Antibody mutations against a four helix bundle protein

The target is a four helix bundle protein from Bacteroidota: MEKIEFIKQFKNRTKKLSVDIILMYNTLKKTEATKVIGYQIIKSATSTAANYRASCISRSKKEFYSKISITVEEADETVFWLEILRDSELASRKIIDPLLKEAEEIVKVVSKARKNTSFD

The starting antibody Fv, with its heavy (H:) and light (L:) chains each numbered sequentially, is: VH: QVQLVQSGAEVKKPGASVKVSCKAFGYTSTTDVIHWVRQAPGQGLEWVGWILQLNGLTRYAQKFQGRVTMTRDTSISTAYMELSRLRSDDTAVYYCARRHYKIRGAMDSWGQGTMVTVSS VL: DIQMTQSPSSVSASVGDRVTIACQASQYIDTYLNWYQQRPGKAPQLLIYKADNLLSGVPSRFSGSGSGTDFTLTINSLQPEDFATYYCQQSYSVPFTFGGGTKLEIK

This is the structural model for those sequences.
Amino acid sequence: MEKIEFIKQFKNRTKKLSVDIILMYNTLKKTEATKVIGYQIIKSATSTAANYRASCISRSKKEFYSKISITVEEADETVFWLEILRDSELASRKIIDPLLKEAEEIVKVVSKARKNTSFD
Amino acid sequence: QVQLVQSGAEVKKPGASVKVSCKAFGYTSTTDVIHWVRQAPGQGLEWVGWILQLNGLTRYAQKFQGRVTMTRDTSISTAYMELSRLRSDDTAVYYCARRHYKIRGAMDSWGQGTMVTVSS
Amino acid sequence: DIQMTQSPSSVSASVGDRVTIACQASQYIDTYLNWYQQRPGKAPQLLIYKADNLLSGVPSRFSGSGSGTDFTLTINSLQPEDFATYYCQQSYSVPFTFGGGTKLEIK
């Protein structure tokens, strides 16, 4: 897959995860706990997508490393909130497990991109 | 780096309650989860429950449901576990442990333990 | 509740030996399996999380593998500080149960 085509597809992939998480949240019983966690996970998922897009327009290795590092952190936080929804049984495993798998794959990809970035 | 410091050893009579504190020193986050794990003398580890620092959401092992209450006070970075209607088989070292969100549900920092002895 | 079965319950070995400890879950847990080391009189310490991820600062002689229900911890070239009790723990479903422990003793 060409690098440019991969980047286009991965931008869409992070956006799709954000949309899927919003749709998942809409299916939850609304309690104080689900509202608090919902705010956190939507924030981290959308921030993942936004910061990935920002990294793609970086003009230096230092700028890219900075933006991709935020992307890794926000993607990792998204995995955490999915795990909390699962472990608290506030959302069913049927709904959560596909999102968890996708979020973990996103973390893996952006972590590799950060690791492969060298700068001096 | 975080250090978890627990309250001192306690000796209680059957039927009493005990409240163990766990104070965090260093960097803490609302995504921290504090777990409580106990170990009877000469025995293995037994999971008691967890509490999310963000909003106080808890889950307890069924065995402790109705006797354990976990709380936190984020203003002083302290989590608490209270166990009521104590029995002699509650004699154990009680550990608090932090789950950092990057460690995927594992407990990466542990308190020193609090010995609770229940005897008549 | 998911039951975690460790084997062996104890093992005697010499410095420099290779030791393998097994952990079996009573039902599917994907890769949500963690390994802890507990030295006598001390709190447990995390070694490996999510089956095969070595915690930063843990010596590379420790490794983990497995998925589903069957997991292993391997310690290559034992050192004196490795003689301790080892616990597996699943983090797939509450309650997050521990295995019974494996005591590693010097021969």

All structures and effects on binding here are a prediction model's presumably reasonable guesses, and none is measured.

Q: Round 1 puts proline in place of H:Leu52 and isoleucine in place of H:Leu54, both in CDR-H2. How does this compare with the parent, the best design so far?

A: It ranks far worse and is dropped. H:Leu52 rests against the target's Phe80 and Trp81, and H:Leu54 against its Val36, Gln40 and Trp81. The variant cannot be placed reliably, so its contacts are unknown. Proline may distort the loop, but neither mutation is tested alone.

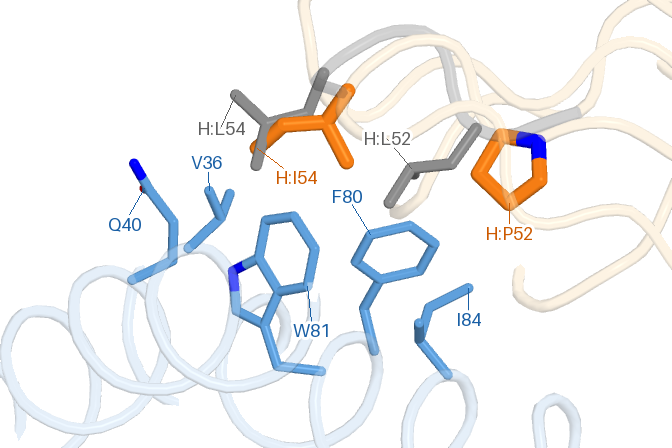
Proline and isoleucine (orange) in place of H:Leu52 and H:Leu54 (gray), with target Val36, Gln40, Phe80 and Trp81 (blue). In every panel, a dashed line is a polar contact in that particular model; only those that persist from model to model count as bonds in the text.

Q: What does arginine in place of L:Tyr92, in CDR-L3, do in round 2?

A: It is predicted to impair binding, so tyrosine stays. The backbone hydrogen bond to target Arg93 survives, but packing against that residue gives way to a close approach of positive charges. This probably outweighs a new salt bridge to target Asp97.

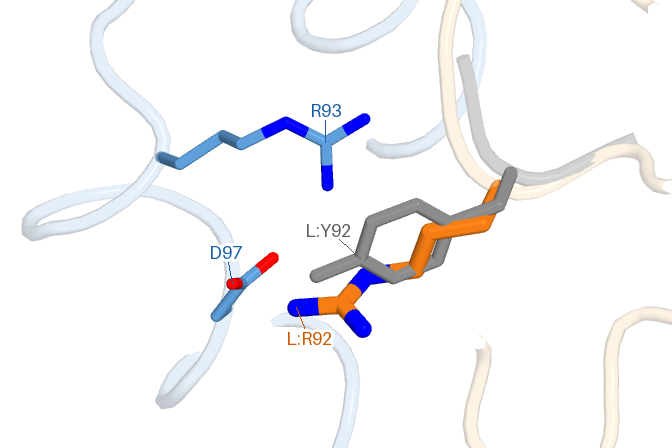
Arginine in place of L:Tyr92, with target Arg93 and Asp97.

Q: Round 3 tries asparagine in place of H:Thr31, in CDR-H1. What happens?

A: The modelled interaction gets stronger, and this becomes the parent. Threonine lies against target Glu77, Phe80 and Trp81, whereas asparagine keeps Trp81 and hydrogen-bonds to Gln40. H:Lys102 also gains salt bridges to target Glu74 and Glu77, which may help offset some lost CDR-H2 contacts.

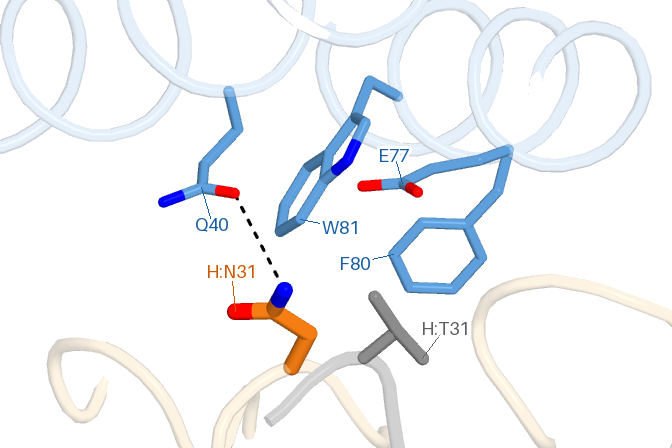
Asparagine in place of H:Thr31, with target Gln40, Glu77, Phe80 and Trp81.

Q: Round 4 combines histidine in place of H:Ile103, in CDR-H3, with tyrosine in place of L:Val94, in CDR-L3. How does the pair fare?

A: It ranks worse and is discarded. Histidine, like isoleucine, only grazes target Asp76. Tyrosine settles against target Asp87, which valine hardly reaches, while L:Phe96 loses its contact there. The rings may compete, though either mutation could be responsible.

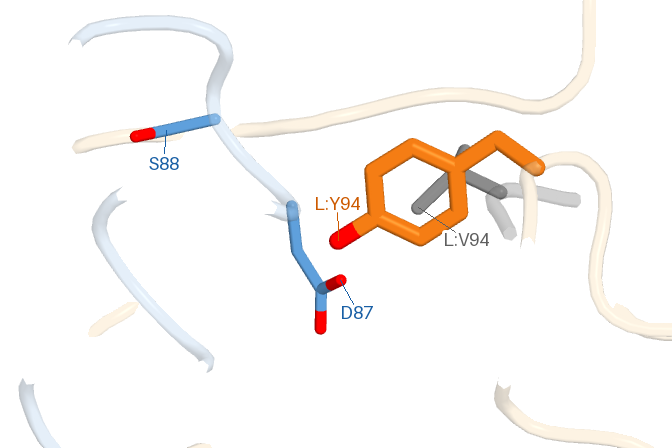
Tyrosine in place of L:Val94, with target Asp87 and Ser88.

Q: What follows from valine in place of H:Asn31 in round 5?

A: The modelled interaction gets much weaker, so asparagine remains. Valine touches target Phe80 and Trp81, but its nonpolar side chain cannot hydrogen-bond to Gln40. The salt bridges from H:Lys102 also vanish, suggesting that this position influences how CDR-H3 meets the target.

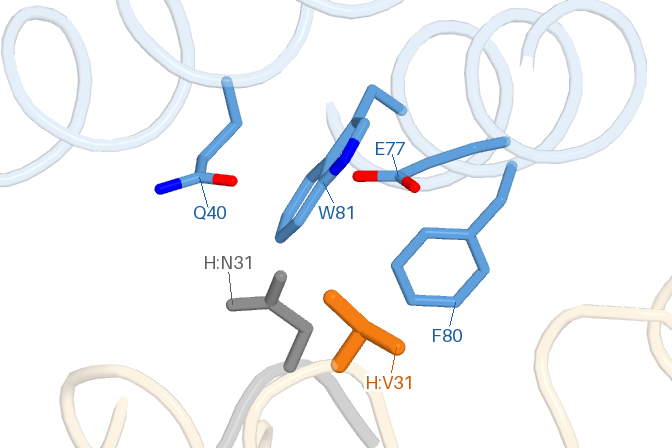
Valine in place of H:Asn31, with target Gln40, Glu77, Phe80 and Trp81.

Q: And lysine in place of H:Asn31, in round 6?

A: It ranks about the same, and the parent stands. Lysine gives up the hydrogen bond to target Gln40, but lies along Phe80 and Trp81 and forms a salt bridge with Glu77. With H:Leu52, H:Arg59 and H:Tyr101 shedding contacts, gains and losses appear to cancel.

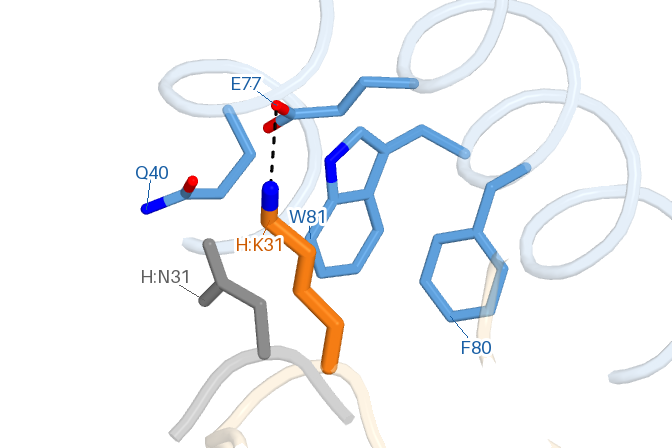
Lysine in place of H:Asn31, with target Gln40, Glu77, Phe80 and Trp81.

Q: Round 7 puts arginine in place of H:Lys102, in CDR-H3. What is the effect?

A: The mutation is predicted to improve binding and is carried forward. Arginine keeps lysine's salt bridges to target Glu74 and Glu77 and reaches Glu73 too. Its broad guanidinium group plausibly spans this acidic cluster better than lysine's compact amino group.

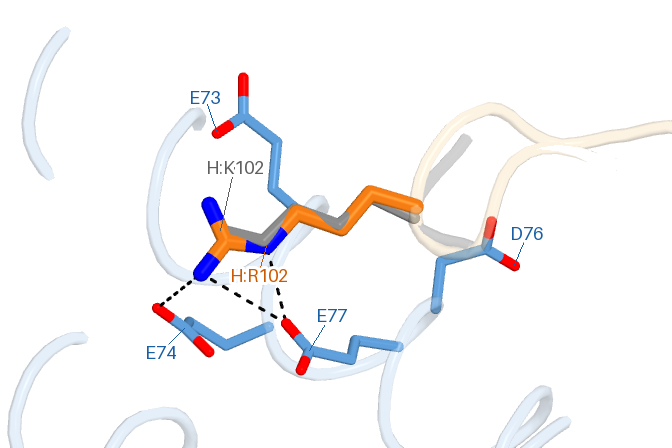
Arginine in place of H:Lys102, with target Glu73, Glu74, Asp76 and Glu77.

Q: Round 8 has lysine in place of H:Arg102 and serine in place of L:Asp30, in CDR-L1. How does it rank?

A: It ranks worse, and neither mutation is kept. The salt bridges at H:102 disappear, with lysine this time only brushing target Glu73, Asp76 and Glu77. Neither residue at L:30 holds a lasting contact, so losing arginine is the likelier cause.

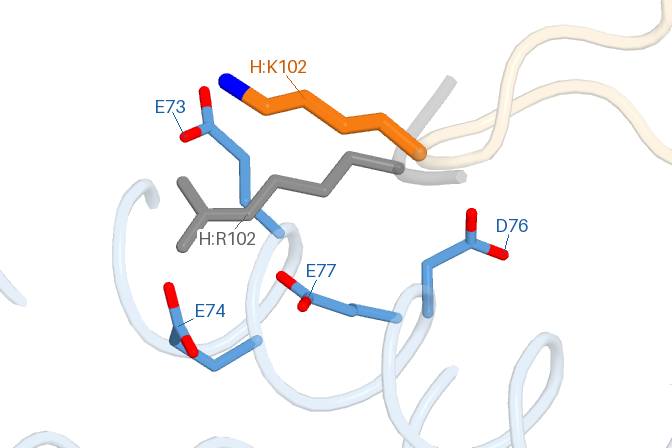
Lysine in place of H:Arg102, with target Glu73, Glu74, Asp76 and Glu77.

Q: In round 9, what comes of aspartate in place of L:Phe96, in CDR-L3?

A: Binding is predicted to be greatly impaired, so phenylalanine stays. Its ring sits against target Asp87, while aspartate finds no consistent partner and may be repelled by that like charge. Some heavy-chain packing is lost as well.

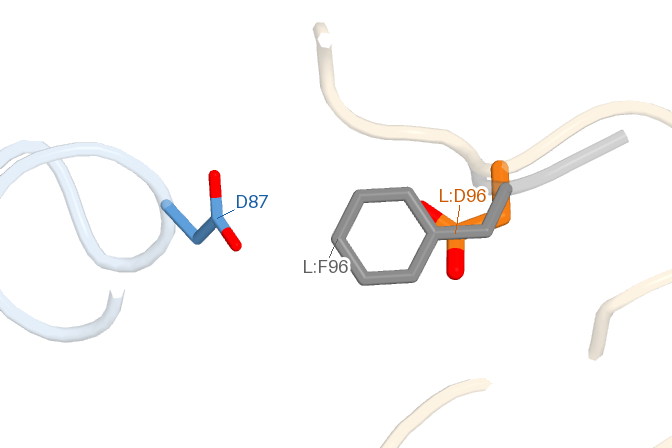
Aspartate in place of L:Phe96, with target Asp87.

Q: Round 10 pairs leucine in place of H:Arg59, in CDR-H2, with tyrosine in place of H:Arg102. What results?

A: The variant ranks far worse and is set aside. In the parent, H:Arg59 hydrogen-bonds to the backbone of target Asp87 and forms a salt bridge with Glu89, while H:Arg102 engages the glutamate cluster. No dependable pose emerges for the variant. Removing positive charge from these acidic surroundings is probably costly, but each mutation's share is unknown.

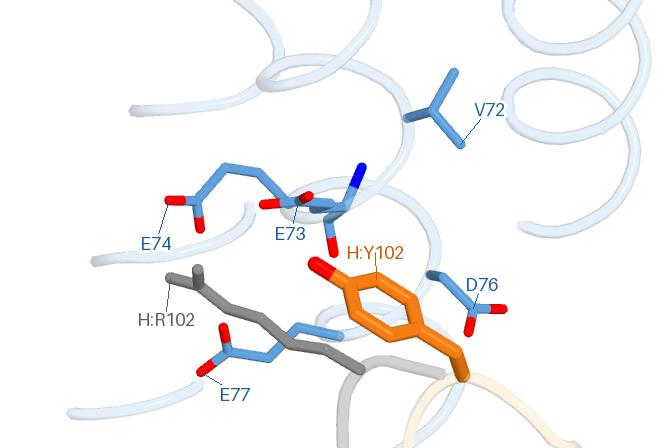
Tyrosine in place of H:Arg102, overlaid on the parent's pose, with target Glu73, Glu74, Asp76 and Glu77.

Q: How does aspartate in place of H:Thr30, in CDR-H1, fare in round 11?

A: The modelled interaction is essentially unchanged, and threonine is retained. Neither side chain stays in touch with the target, which fits the indifference to added charge.

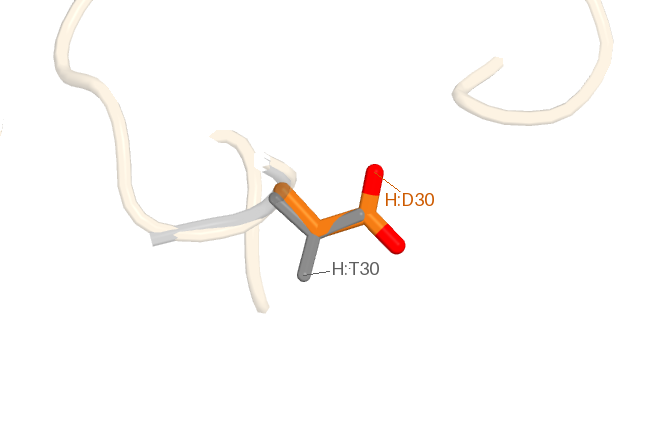
Aspartate in place of H:Thr30, with no target residue near enough to show.

Q: Round 12 tests phenylalanine in place of H:Leu54. What happens?

A: The design ranks worse, so leucine stays. Leucine contacts target Val36, Gln40 and Trp81, but phenylalanine keeps only Val36, and H:Leu52 parts from target Ile37. The larger, flat ring seems a poorer fit despite being hydrophobic.

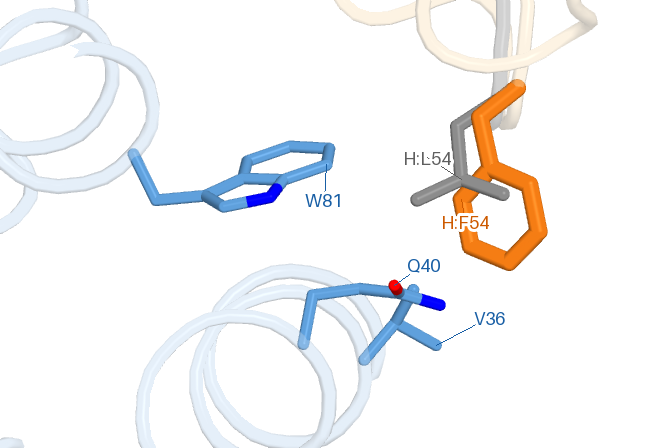
Phenylalanine in place of H:Leu54, with target Val36, Gln40 and Trp81.

Q: What about glutamate in place of L:Tyr92, in round 13?

A: The modelled interaction weakens, leaving the parent in place. Glutamate keeps the backbone hydrogen bond to target Arg93, adding a salt bridge there and a backbone bond to Arg86. Those gains do not explain the result. Since both arginine and glutamate lose tyrosine's packing against Arg93, the ring may matter more than charge.

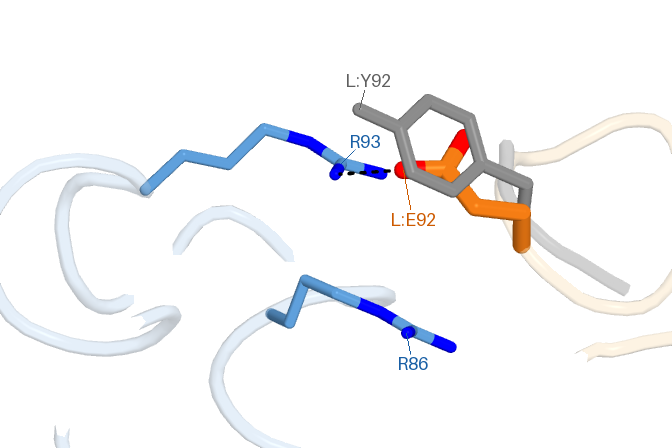
Glutamate in place of L:Tyr92, with target Arg86 and Arg93.

Q: Round 14 brings isoleucine in place of H:Asn55, in CDR-H2, and aspartate in place of L:Thr31, in CDR-L1. What is the effect?

A: Together they are predicted to improve binding, and both enter the parent. Asparagine only skims target Ala33, Val36 and Ile37, whereas isoleucine nestles against this nonpolar patch. L:31 has no persistent target contact before or after, so isoleucine is the likelier contributor, although no variant isolates it.

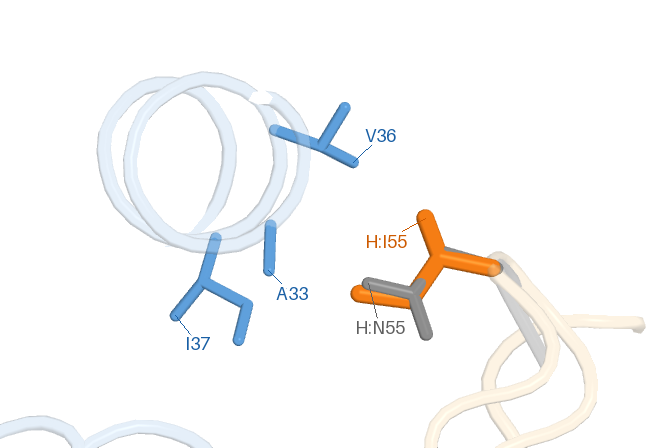
Isoleucine in place of H:Asn55, with target Ala33, Val36 and Ile37.

Q: In round 15, how does tryptophan in place of L:Phe96 compare?

A: It ranks worse and is not adopted. Although larger, tryptophan makes only marginal contact with target Asp87, and H:Leu52 loses touch with target Phe80. The site appears to prefer phenylalanine's particular shape.

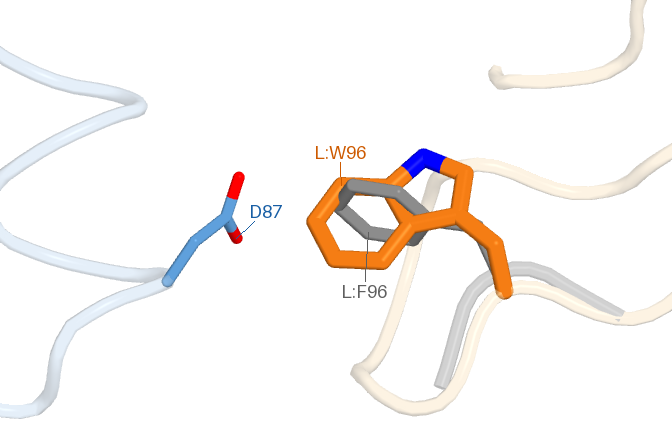
Tryptophan in place of L:Phe96, with target Asp87.

Q: Round 16 puts valine in place of H:Leu52 and asparagine in place of H:Arg104, in CDR-H3. What follows?

A: The modelled interaction gets weaker, and both are dropped. The shorter valine keeps target Ile84 but no longer reaches Phe80 or Trp81. Asparagine loses arginine's packing against target Asp76 and Val107. Reduced reach at either position could account for the outcome.

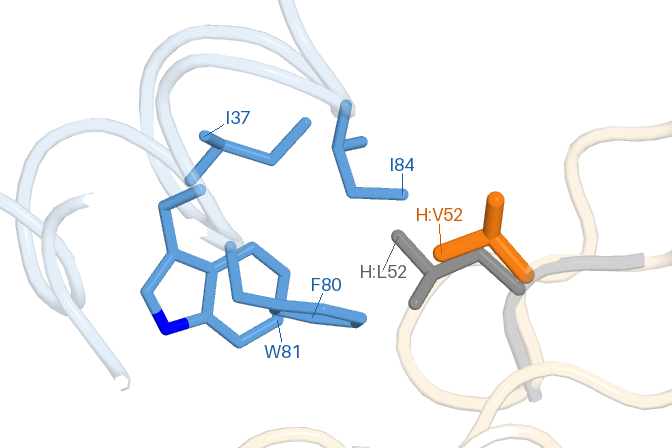
Valine in place of H:Leu52, with target Ile37, Phe80, Trp81 and Ile84.

The best design carries H:Asn31, H:Ile55, H:Arg102 and L:Asp31. It ranks far better than the start, and its interface is confidently predicted. Its sequence is: VH: QVQLVQSGAEVKKPGASVKVSCKAFGYTSTNDVIHWVRQAPGQGLEWVGWILQLIGLTRYAQKFQGRVTMTRDTSISTAYMELSRLRSDDTAVYYCARRHYRIRGAMDSWGQGTMVTVSS VL: DIQMTQSPSSVSASVGDRVTIACQASQYIDDYLNWYQQRPGKAPQLLIYKADNLLSGVPSRFSGSGSGTDFTLTINSLQPEDFATYYCQQSYSVPFTFGGGTKLEIK

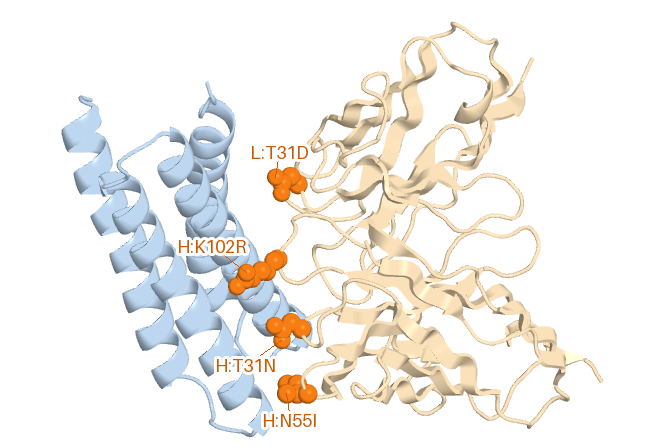
The final complex, with the target pale blue, the antibody pale orange and the mutated side chains as orange spheres.

Against this target, the predictions favor a hydrophobic center flanked by complementary charges. Aliphatic side chains suit CDR-H2, with H:Leu52 on target Phe80, Trp81 and Ile84, H:Leu54 on Val36 and Gln40, and probably H:Ile55 on Ala33, Val36 and Ile37. Arginine suits the target's acidic residues, most clearly H:Arg102 at Glu73, Glu74 and Glu77. H:Arg59 also pairs with target Glu89, and the untested H:Arg99 and L:Lys50 with Glu83 and Glu104 respectively.

The predictions also favor the rings of L:Tyr92 against target Arg93 and L:Phe96 against Asp87. At H:31, beside target Trp81, asparagine or lysine is preferred to threonine or valine, though asparagine's bond to Gln40 is absent from the final model. They argue against stripping the interface arginines, shortening H:Leu52, enlarging H:Leu54 or L:Phe96, and trading the CDR-L3 rings for charges, even where a new salt bridge forms.